Self-Test: Reading a Nanobody Interface on a Phage Protein

The surface covered here is a mixed one. Neighbouring strands offer a largely greasy face, a short stretch of helix runs alongside, and the loops at the edges carry acidic and basic side chains. The target is a phage protein from Alphaproteobacteria, possibly a single domain of it, and the binder is a nanobody of 120 residues. Nothing here was measured: models generated the interfaces, and the binding effects are predictions scored from those models.

Target sequence: MAKFRKKPVVIEAIKWTGEVTGLTNGGIPFETERLEYPSWMPPCSETLPTEAATIAAVEPGQVRRFIDILYIGTLEGTMAAMPGDWIIRGVKGEIYPCKPDIFDATYEAVT
Starting binder sequence: QVQLQESGGGLVQAGGSLRLSCAASGSGWEIFSMGWYRQAPGKEREQVAGIFSNGYTIYADSVKGRFTISRDNDTVYLQMNSLKPEDTAVYYCAATSINPSGLQLVEDYWGQGTQVTVSS

A model of the two together, with the target as the first chain:
Amino acid sequence: MAKFRKKPVVIEAIKWTGEVTGLTNGGIPFETERLEYPSWMPPCSETLPTEAATIAAVEPGQVRRFIDILYIGTLEGTMAAMPGDWIIRGVKGEIYPCKPDIFDATYEAVT
Amino acid sequence: QVQLQESGGGLVQAGGSLRLSCAASGSGWEIFSMGWYRQAPGKEREQVAGIFSNGYTIYADSVKGRFTISRDNDTVYLQMNSLKPEDTAVYYCAATSINPSGLQLVEDYWGQGTQVTVSS
């Protein structure tokens, strides 16, 4: 049986902190100040009134925040990043989340 | 896969109370938000209340001060007080989870619904 080794790749990533600094008129937590993201992160669209509305509105390649959860549209479907998860830019520019234990087991810093 | 089992619906007089329960079960999935939606005949389904993994709660304006959502592990409760005839609807438990197998795809799960009828 033939064995293969995957070619190494370098990716970009940022940790999603999920910081909440304010509340909407309906009491929904949101960020009151624009967060600084890397230029490869899509702009986070405005908060919608419900989680279900937020999930339904996210399109592939877009991100939407609801409370401390970041919803990420992909061609595979909508994905979610919890606080502490990593947001990865794939080699083709695709955006997807990764659990911190998986990230630590899979990636190392390039120094 | 998540399965949701609702209970606690029924017929009650206006001004009365009901407590809805919804137990989530299933292996390998992480549930990070749960809530209640309702649908009255001829109306669109609306969110009544939600509770999130960070402890935040949300309520529809029409139920604030009368309904209380709470969560104990994977069971969510809706305490409904001072019920009005306009609260008559089918109430659905909902859960949002992610697949822990590494894709983190969002999955929405819905209960079968429980009828709440408030008579005047």
């Amino acid at each position: 049986m033939a064995k293969f080794r995957k070619k190494p790749v370098v990716i970009e990533a940022i940790k999603w902190t999920g910081e909440v600094t304010g509340l909407t008129n309906g009491g929904i937590p949101f960020e009151t100040e624009r967060l600084e993201y890397p230029s490869w992160m899509p702009p986070c669209s405005e908060t919608l009134p419900t989680e279900a509305a937020t999930i339904a509105a996210v399109e592939p390649g877009q991100v939407r925040r609801f409370i401390d959860i970041l919803y990420i549209g992909t061609l595979e479907g909508t994905m979610a990043a919890m606080p502490g998860d990593w947001i990865i830019r794939g080699v083709k520019g695709e955006i997807y989340p990764c659990k911190p234990d998986i990230f630590d087991a899979t990636y190392e810093a390039v120094t | 896969q998540v399965q949701l089992q609702e209970s606690g619906g029924g017929l009650v007089q206006a001004g009365g109370s009901l407590r809805l329960s919804c137990a989530a079960s299933g292996s390998g999935w992480e549930i990070f938000s749960m809530g209640w939606y309702r649908q009255a005949p001829g109306k669109e389904r609306e969110q009544v209340a939600g509770i999130f993994s960070n402890g935040y709660t949300i309520y529809a304006d029409s139920v604030k001060g009368r309904f209380t959502i709470s969560r104990d592990n994977d069971t969510v409760y809706l305490q409904m007080n001072s019920l009005k005839p306009e609260d008559t609807a089918v109430y659905y438990c909902a859960a949002t989870s992610i697949n822990p197998s590494g894709l983190q795809l969002v999955e929405d799960y819905w209960g079968q619904g429980t009828q709440v009828t408030v008579s005047s």

Residues are numbered sequentially along each chain, so the nanobody numbers follow no antibody scheme.

In the starting model, the binder's CDR3 does much of the work. Val106 sits against the target's Ile55, Tyr71, Thr78, Met79 and Ala80, and its backbone hydrogen-bonds with that of Thr78. Beside it, Leu105 touches Gly77 and Met79, while Gln104 bonds with Ala80, Asp85 and Lys99. From CDR1, Phe32 rests on Ile69, Tyr71 and Met82, Ser33 hydrogen-bonds to Glu51, and Glu30 forms a salt bridge with Lys99. From CDR2, Asn54 hydrogen-bonds to Asp68, and Phe52 and Tyr56 cover Ile67 and its neighbours.

Each candidate below carries one substitution and is compared with the baseline, meaning the best design so far. Try to answer before reading the prediction.

Candidate 1. If you don't mind the question, does Val106→Pro reduce how well the binder holds onto the target?

Prediction: Yes, the hold is reduced, and the baseline stays as it was. Val106, in CDR3, combines greasy contacts with a backbone hydrogen bond to the target's Thr78. The model cannot place Pro106 with confidence. A likely reason is that proline's rigid ring leaves the backbone with less capacity for hydrogen bonding.

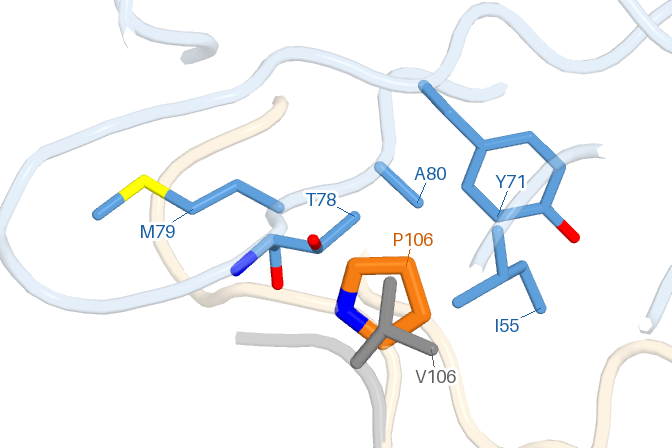
Val106→Pro laid onto the earlier design's pose, with the old side chain gray, the new one orange, and the target's Ile55, Tyr71, Thr78, Met79 and Ala80 blue. Throughout, dashed lines are the polar contacts of just the one model drawn; a bond that most other predictions lack is treated as absent in the text.

Candidate 2. Does binding survive Leu103→Tyr intact?

Prediction: No, it weakens, and Leu103 is kept. This CDR3 leucine has only slight contact with the target's Glu76 and Met79, and the tyrosine has no reliable modelled position. The contacts therefore don't explain the result.

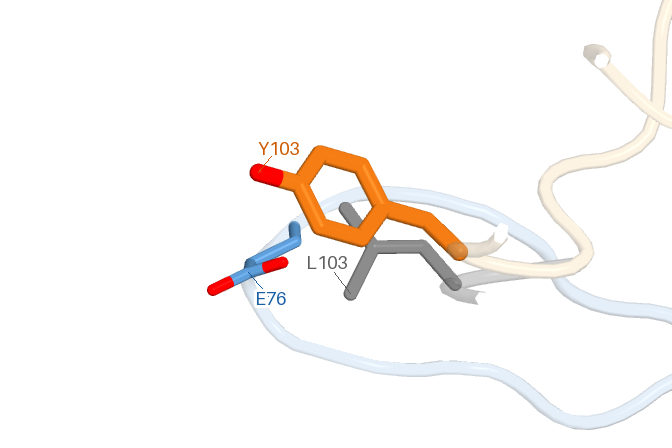
Close-up of Leu103→Tyr beside the target's Glu76.

Candidate 3. Statement: Glu30→Arg would impair recognition of the target. True?

Prediction: True, recognition would be impaired, so Glu30 remains. In the baseline this CDR1 residue forms a salt bridge with the target's Lys99. The arginine's placement is uncertain, but its positive charge cannot replace that attraction and would probably be repelled by the lysine.

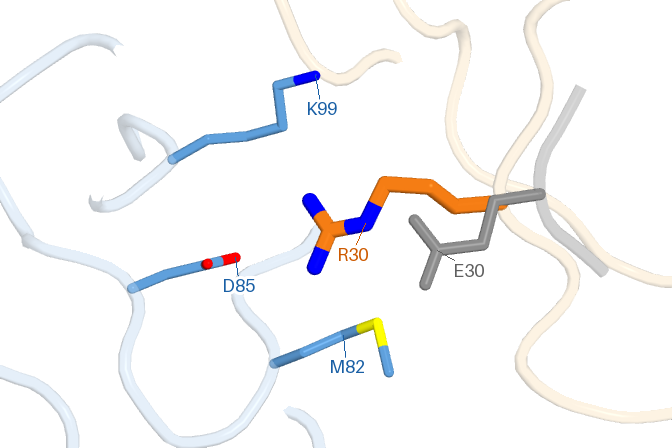
Close-up of Glu30→Arg with the target's Met82, Asp85 and Lys99.

Candidate 4. Assess whether Leu105→Phe damages binding to the target.

Prediction: It doesn't; binding improves, and Phe105 is carried forward into the baseline. Leu105, in CDR3, touches the target's Gly77 and Met79; the phenylalanine keeps both and adds Glu76. Elsewhere, the binder's Phe32 gains Ala80 while Val106 loses Ile55. The larger aromatic ring probably helps by covering more of this strand surface.

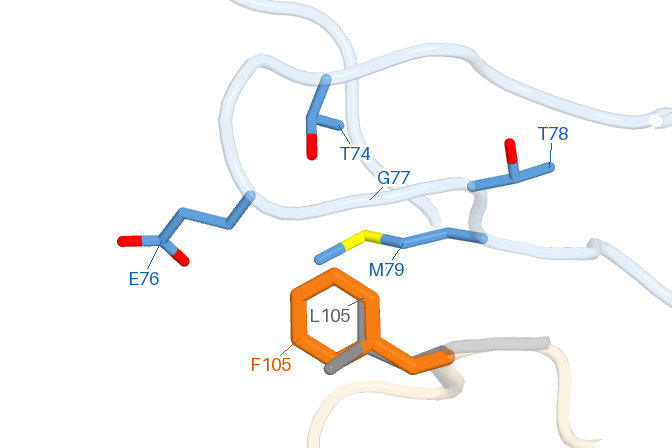
Close-up of Leu105→Phe with the target's Thr74, Glu76, Gly77, Thr78 and Met79.

Candidate 5. Any binding penalty from Thr96→Asn?

Prediction: None; it's a bonus, and Asn96 joins Phe105 in the baseline. Thr96, in CDR3, rests against the target's Glu51. The asparagine shows no lasting contact in this model, and the whole binding pose moves. The gain is predicted, but the contacts give no clear reason for it.

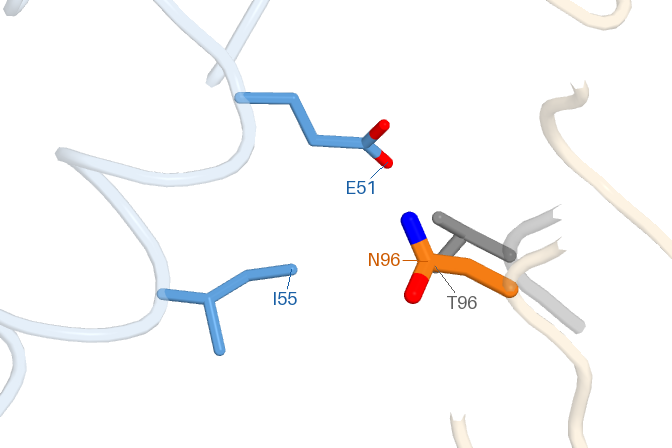
Close-up of Thr96→Asn with the target's Glu51 and Ile55.

Candidate 6. Would you expect Phe32→Ile to loosen this binder's hold on the target?

Prediction: No, the hold is unchanged, and Phe32 stays. In the shifted baseline pose, this CDR1 phenylalanine has no stable contact. The isoleucine, in a pose that moves again, lies against the target's Ile69, Tyr71 and Met82. One greasy side chain has replaced another, which may be why so little changes overall.

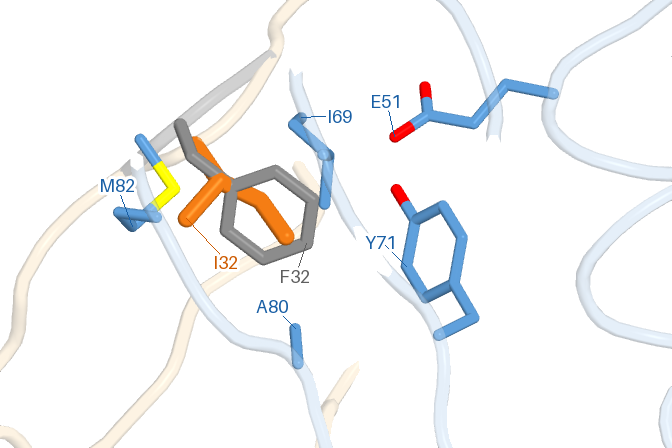
Close-up of Phe32→Ile with the target's Glu51, Ile69, Tyr71, Ala80 and Met82.

Candidate 7. May I ask whether Phe105→Trp reduces how well the binder holds onto the target?

Prediction: Yes, the hold is reduced, and Phe105 is retained. The baseline model shows no settled contact for Phe105. With tryptophan the pose shifts, and the new side chain lands on a different patch: the target's Ile28, Leu48 and Pro49. The binder's Phe52 also gains Pro29. Tryptophan may simply be too bulky for the place that phenylalanine suits.

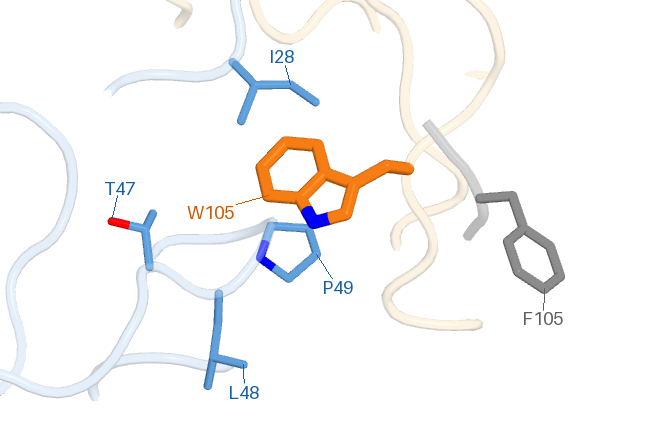
Close-up of Phe105→Trp, the old binder laid onto the new pose, with the target's Ile28, Thr47, Leu48 and Pro49.

Candidate 8. Does binding survive Phe32→Leu intact?

Prediction: Yes, intact, though with no gain, so Phe32 stays. The phenylalanine lacks a steady partner in this baseline, whereas the leucine sits on the target's Ile69 and Met82 after a shift in pose. The binder's Phe52 also reaches Ile69. As with isoleucine, keeping a greasy side chain is probably what matters.

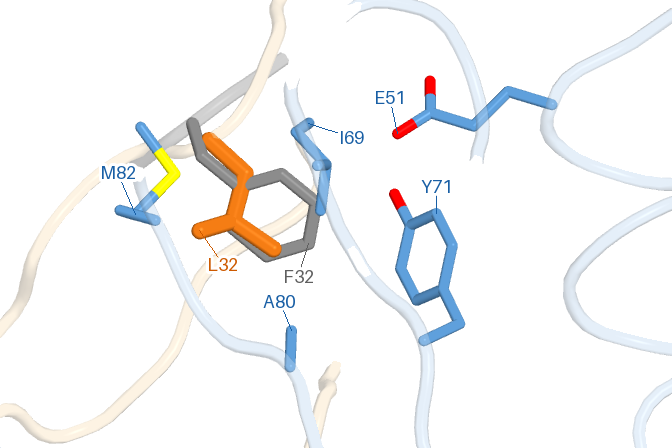
Close-up of Phe32→Leu with the target's Glu51, Ile69, Tyr71, Ala80 and Met82.

Candidate 9. Statement: Ile98→Arg would impair recognition of the target. True?

Prediction: True, recognition would be impaired, and Ile98 is kept. This is a useful puzzle, because the CDR3 isoleucine has no stable contact while the arginine seems to gain plenty: a salt bridge with the target's Asp85, a hydrogen bond to the backbone of Ala80, and contact with Met82. The pose shifts, and the binder's Tyr37 and Gln47 pick up contacts with Ala52 and Thr50. However, the arginine also lies close to Lys99, and repulsion between the two positive charges may offset these gains.

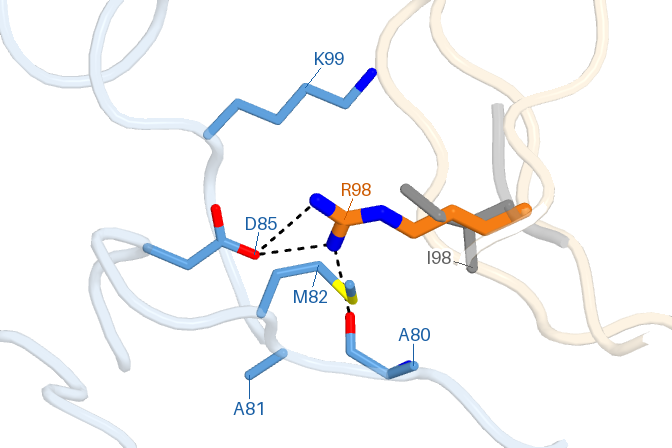
Close-up of Ile98→Arg with the target's Ala80, Ala81, Met82, Asp85 and Lys99.

Candidate 10. Assess whether Asn54→Ser damages binding to the target.

Prediction: It doesn't; binding improves, and Ser54 enters the baseline alongside Phe105 and Asn96. In the preceding baseline, Asn54 of CDR2 leans on the target's Ile67. Ser54 instead hydrogen-bonds to Asp68, a sensible pairing of a small polar group with an acid. The pose shifts too, with the binder's Tyr37 reaching Ala52 and Gln47 reaching Thr50. Asn54 made the same bond to Asp68 in the starting model, so that bond alone may not account for the gain.

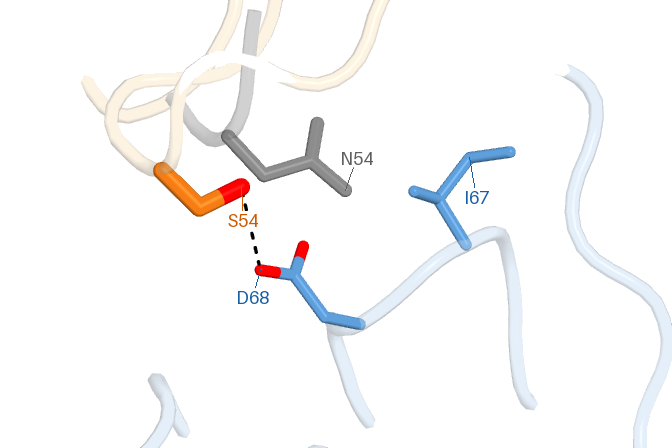
Close-up of Asn54→Ser with the target's Ile67 and Asp68.

Candidate 11. Any binding penalty from Phe32→Ile, now tried on the updated baseline?

Prediction: None, and no bonus either, so Phe32 stays. The phenylalanine now covers the target's Ile69, Tyr71, Ala80 and Met82, while the isoleucine keeps only Ile69. Tyr37 and Gln47 lose their contacts with Ala52 and Thr50, but the binder's Glu30 gains Met82 and Pro100 gains Lys99. The new contacts may make up for the lost ones.

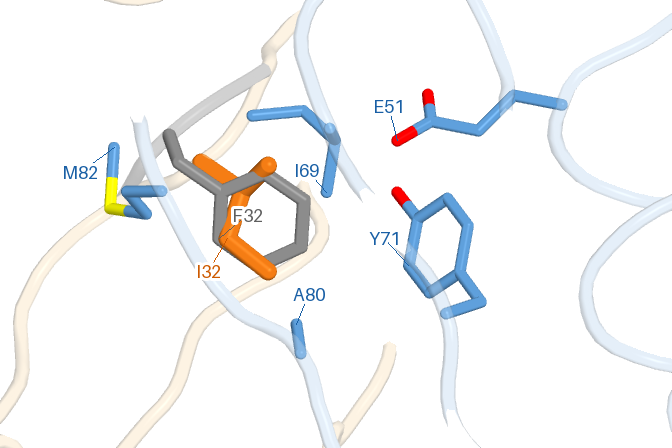
Close-up of Phe32→Ile on the updated baseline, with the target's Glu51, Ile69, Tyr71, Ala80 and Met82.

Candidate 12. Would you expect Phe32→Glu to loosen this binder's hold on the target?

Prediction: Yes, it loosens it greatly, and the baseline is unchanged. Phe32 lies on the greasy patch formed by the target's Ile69, Tyr71, Ala80 and Met82. The model finds no dependable position for the glutamate. A charged side chain is a poor match for such a patch, which probably explains the large loss.

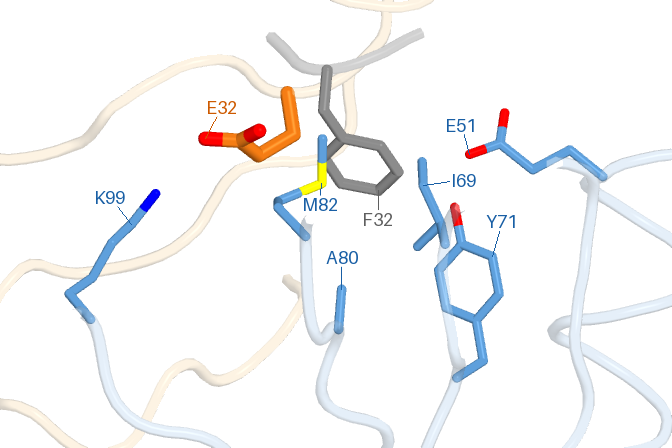
Close-up of Phe32→Glu with the target's Glu51, Ile69, Tyr71, Ala80, Met82 and Lys99.

Candidate 13. Forgive the question, but does Val106→Ile reduce how well the binder holds onto the target?

Prediction: No, the hold is unaffected, and Val106 stays. The isoleucine keeps every contact the valine made, with the target's Ile55, Tyr71, Thr78, Met79 and Ala80, as well as the backbone hydrogen bond with Thr78. Tyr37 and Gln47 lose hydrogen bonds to the backbones of Ala52 and Glu51, while Pro100 gains Lys99. The two side chains are alike in character, so a similar result is unsurprising.

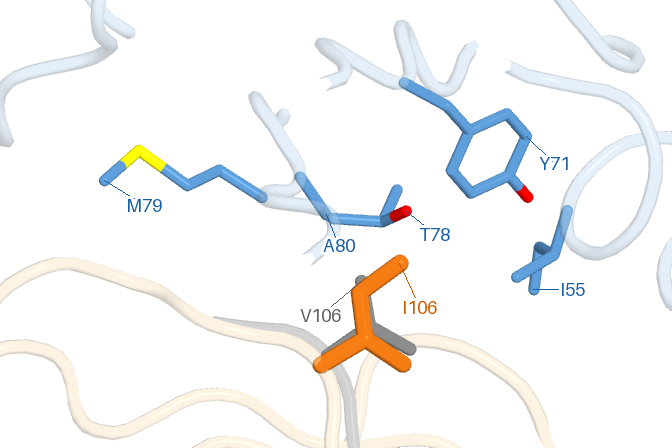
Close-up of Val106→Ile with the target's Ile55, Tyr71, Thr78, Met79 and Ala80.

Candidate 14. Does binding survive Ser33→Asn intact?

Prediction: No, it weakens, and Ser33 remains. Both the CDR1 serine and its replacement hydrogen-bond to the target's Glu51, so the listed contacts don't account for the loss. Asparagine's greater bulk is one possible cause.

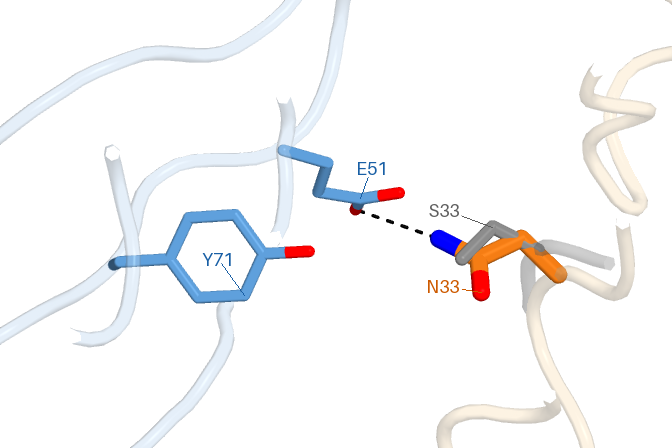
Close-up of Ser33→Asn with the target's Glu51 and Tyr71.

Candidate 15. Statement: Ser33→Gly would impair recognition of the target. True?

Prediction: True, recognition would be severely impaired, so Ser33 is kept. Glycine has no side chain with which to replace serine's hydrogen bond to the target's Glu51. Tyr37 and Gln47 also lose contacts with Ala52 and Thr50, but Phe32→Ile lost the same ones at no predicted cost. The missing bond to Glu51 is therefore the likelier reason.

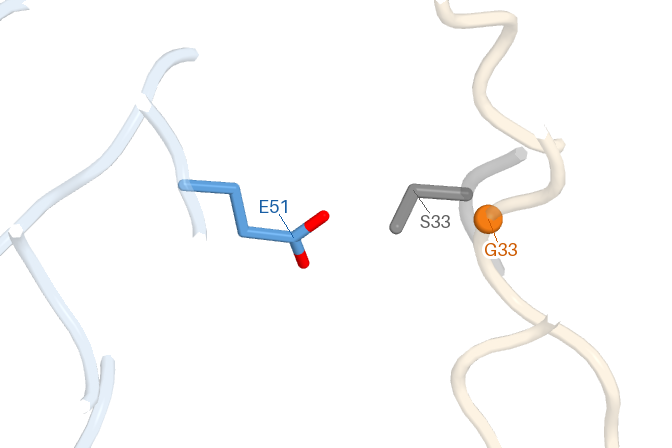
Close-up of Ser33→Gly with the target's Glu51.

Candidate 16. Assess whether Asn96→Leu damages binding to the target.

Prediction: It doesn't; binding is stable, and Asn96 stays. In the current baseline, Asn96 hydrogen-bonds to the target's Glu51. The leucine gives up that bond but rests on Glu51 and Ile55. Greasy contact may be compensating for the lost polar one, even though Tyr37 and Gln47 again lose Ala52 and Thr50.

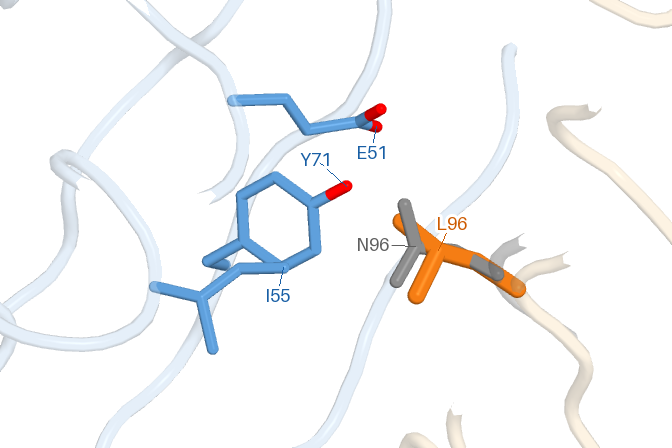
Close-up of Asn96→Leu with the target's Glu51, Ile55 and Tyr71.

Candidate 17. Any binding penalty from Phe32→Asn?

Prediction: Yes, a large one, and Phe32 stays. The asparagine still touches the target's Ile69 and Met82 but loses Tyr71 and Ala80. Isoleucine kept even fewer of these contacts without a predicted penalty, so their number is not the explanation. Polarity is the more plausible one: an amide suits this greasy patch poorly.

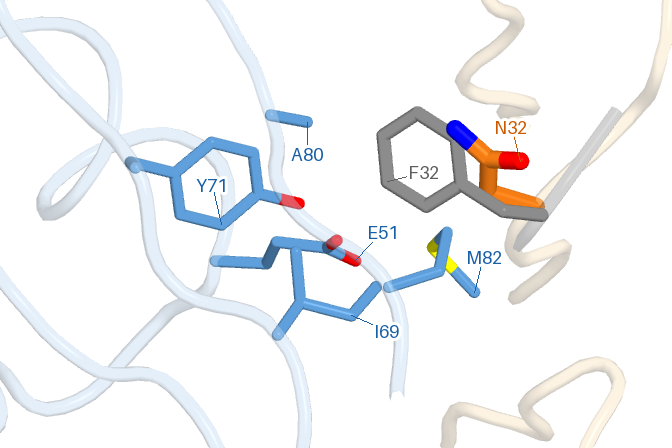
Close-up of Phe32→Asn with the target's Glu51, Ile69, Tyr71, Ala80 and Met82.

Candidate 18. Would you expect Val106→Leu to loosen this binder's hold on the target?

Prediction: No, the hold is unchanged, and Val106 is kept. The leucine retains the target's Ile55 and Tyr71, along with Thr78 and its backbone hydrogen bond, but loses Met79 and Ala80. The binder's Ile98 gains Met82. Another greasy side chain seems to serve about as well here.

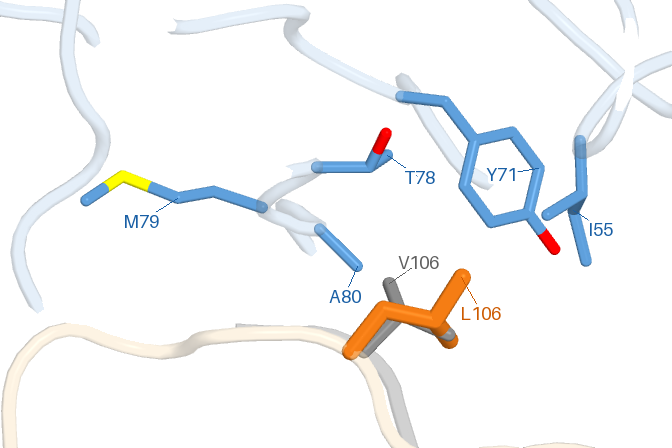
Close-up of Val106→Leu with the target's Ile55, Tyr71, Thr78, Met79 and Ala80.

The best design overall is the starting binder with Leu105→Phe + Thr96→Asn + Asn54→Ser. It is predicted to bind far better than the start, though its modelled interface earns only moderate confidence.

Final binder sequence: QVQLQESGGGLVQAGGSLRLSCAASGSGWEIFSMGWYRQAPGKEREQVAGIFSSGYTIYADSVKGRFTISRDNDTVYLQMNSLKPEDTAVYYCAANSINPSGLQFVEDYWGQGTQVTVSS

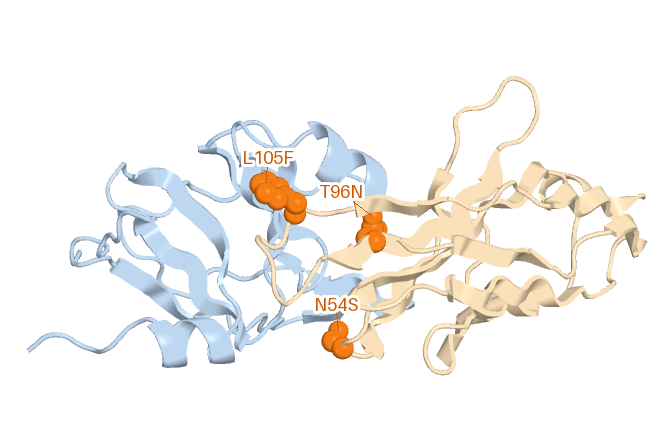
The whole final complex, with the target pale blue, the binder pale orange, and the side chains that differ from the start shown as orange spheres.

What, then, does this target want from a binder? The predictions favor a greasy side chain at position 32, facing the target's Ile69, Tyr71, Ala80 and Met82. Phenylalanine, isoleucine and leucine are all tolerated there, while glutamate and asparagine carry large predicted losses. Position 106 likewise accepts valine, isoleucine or leucine against the strands, but not proline, which probably disturbs the backbone bond with Thr78. At 105, phenylalanine is favored over both leucine and tryptophan, which points to an aromatic of intermediate size.

The polar positions are more particular. Serine at 33 is favored beside Glu51: glycine loses the hydrogen bond, and asparagine does worse even with it. Position 30 favors a negative charge facing Lys99. Serine at 54 is favored over asparagine near Asp68, though the accompanying shift in pose clouds the reason. At 96, asparagine is favored over threonine and leucine matches asparagine, so no single chemistry stands out.

Finally, the predictions advise against adding positive charge near Lys99, as arginine did at positions 30 and 98, even when it brings an attractive new salt bridge. They also favor leaving Leu103 alone, for reasons the contacts don't reveal. Gln104 bonds with Ala80, Asp85 and Lys99 in the final model, but it was never varied, so its importance remains untested.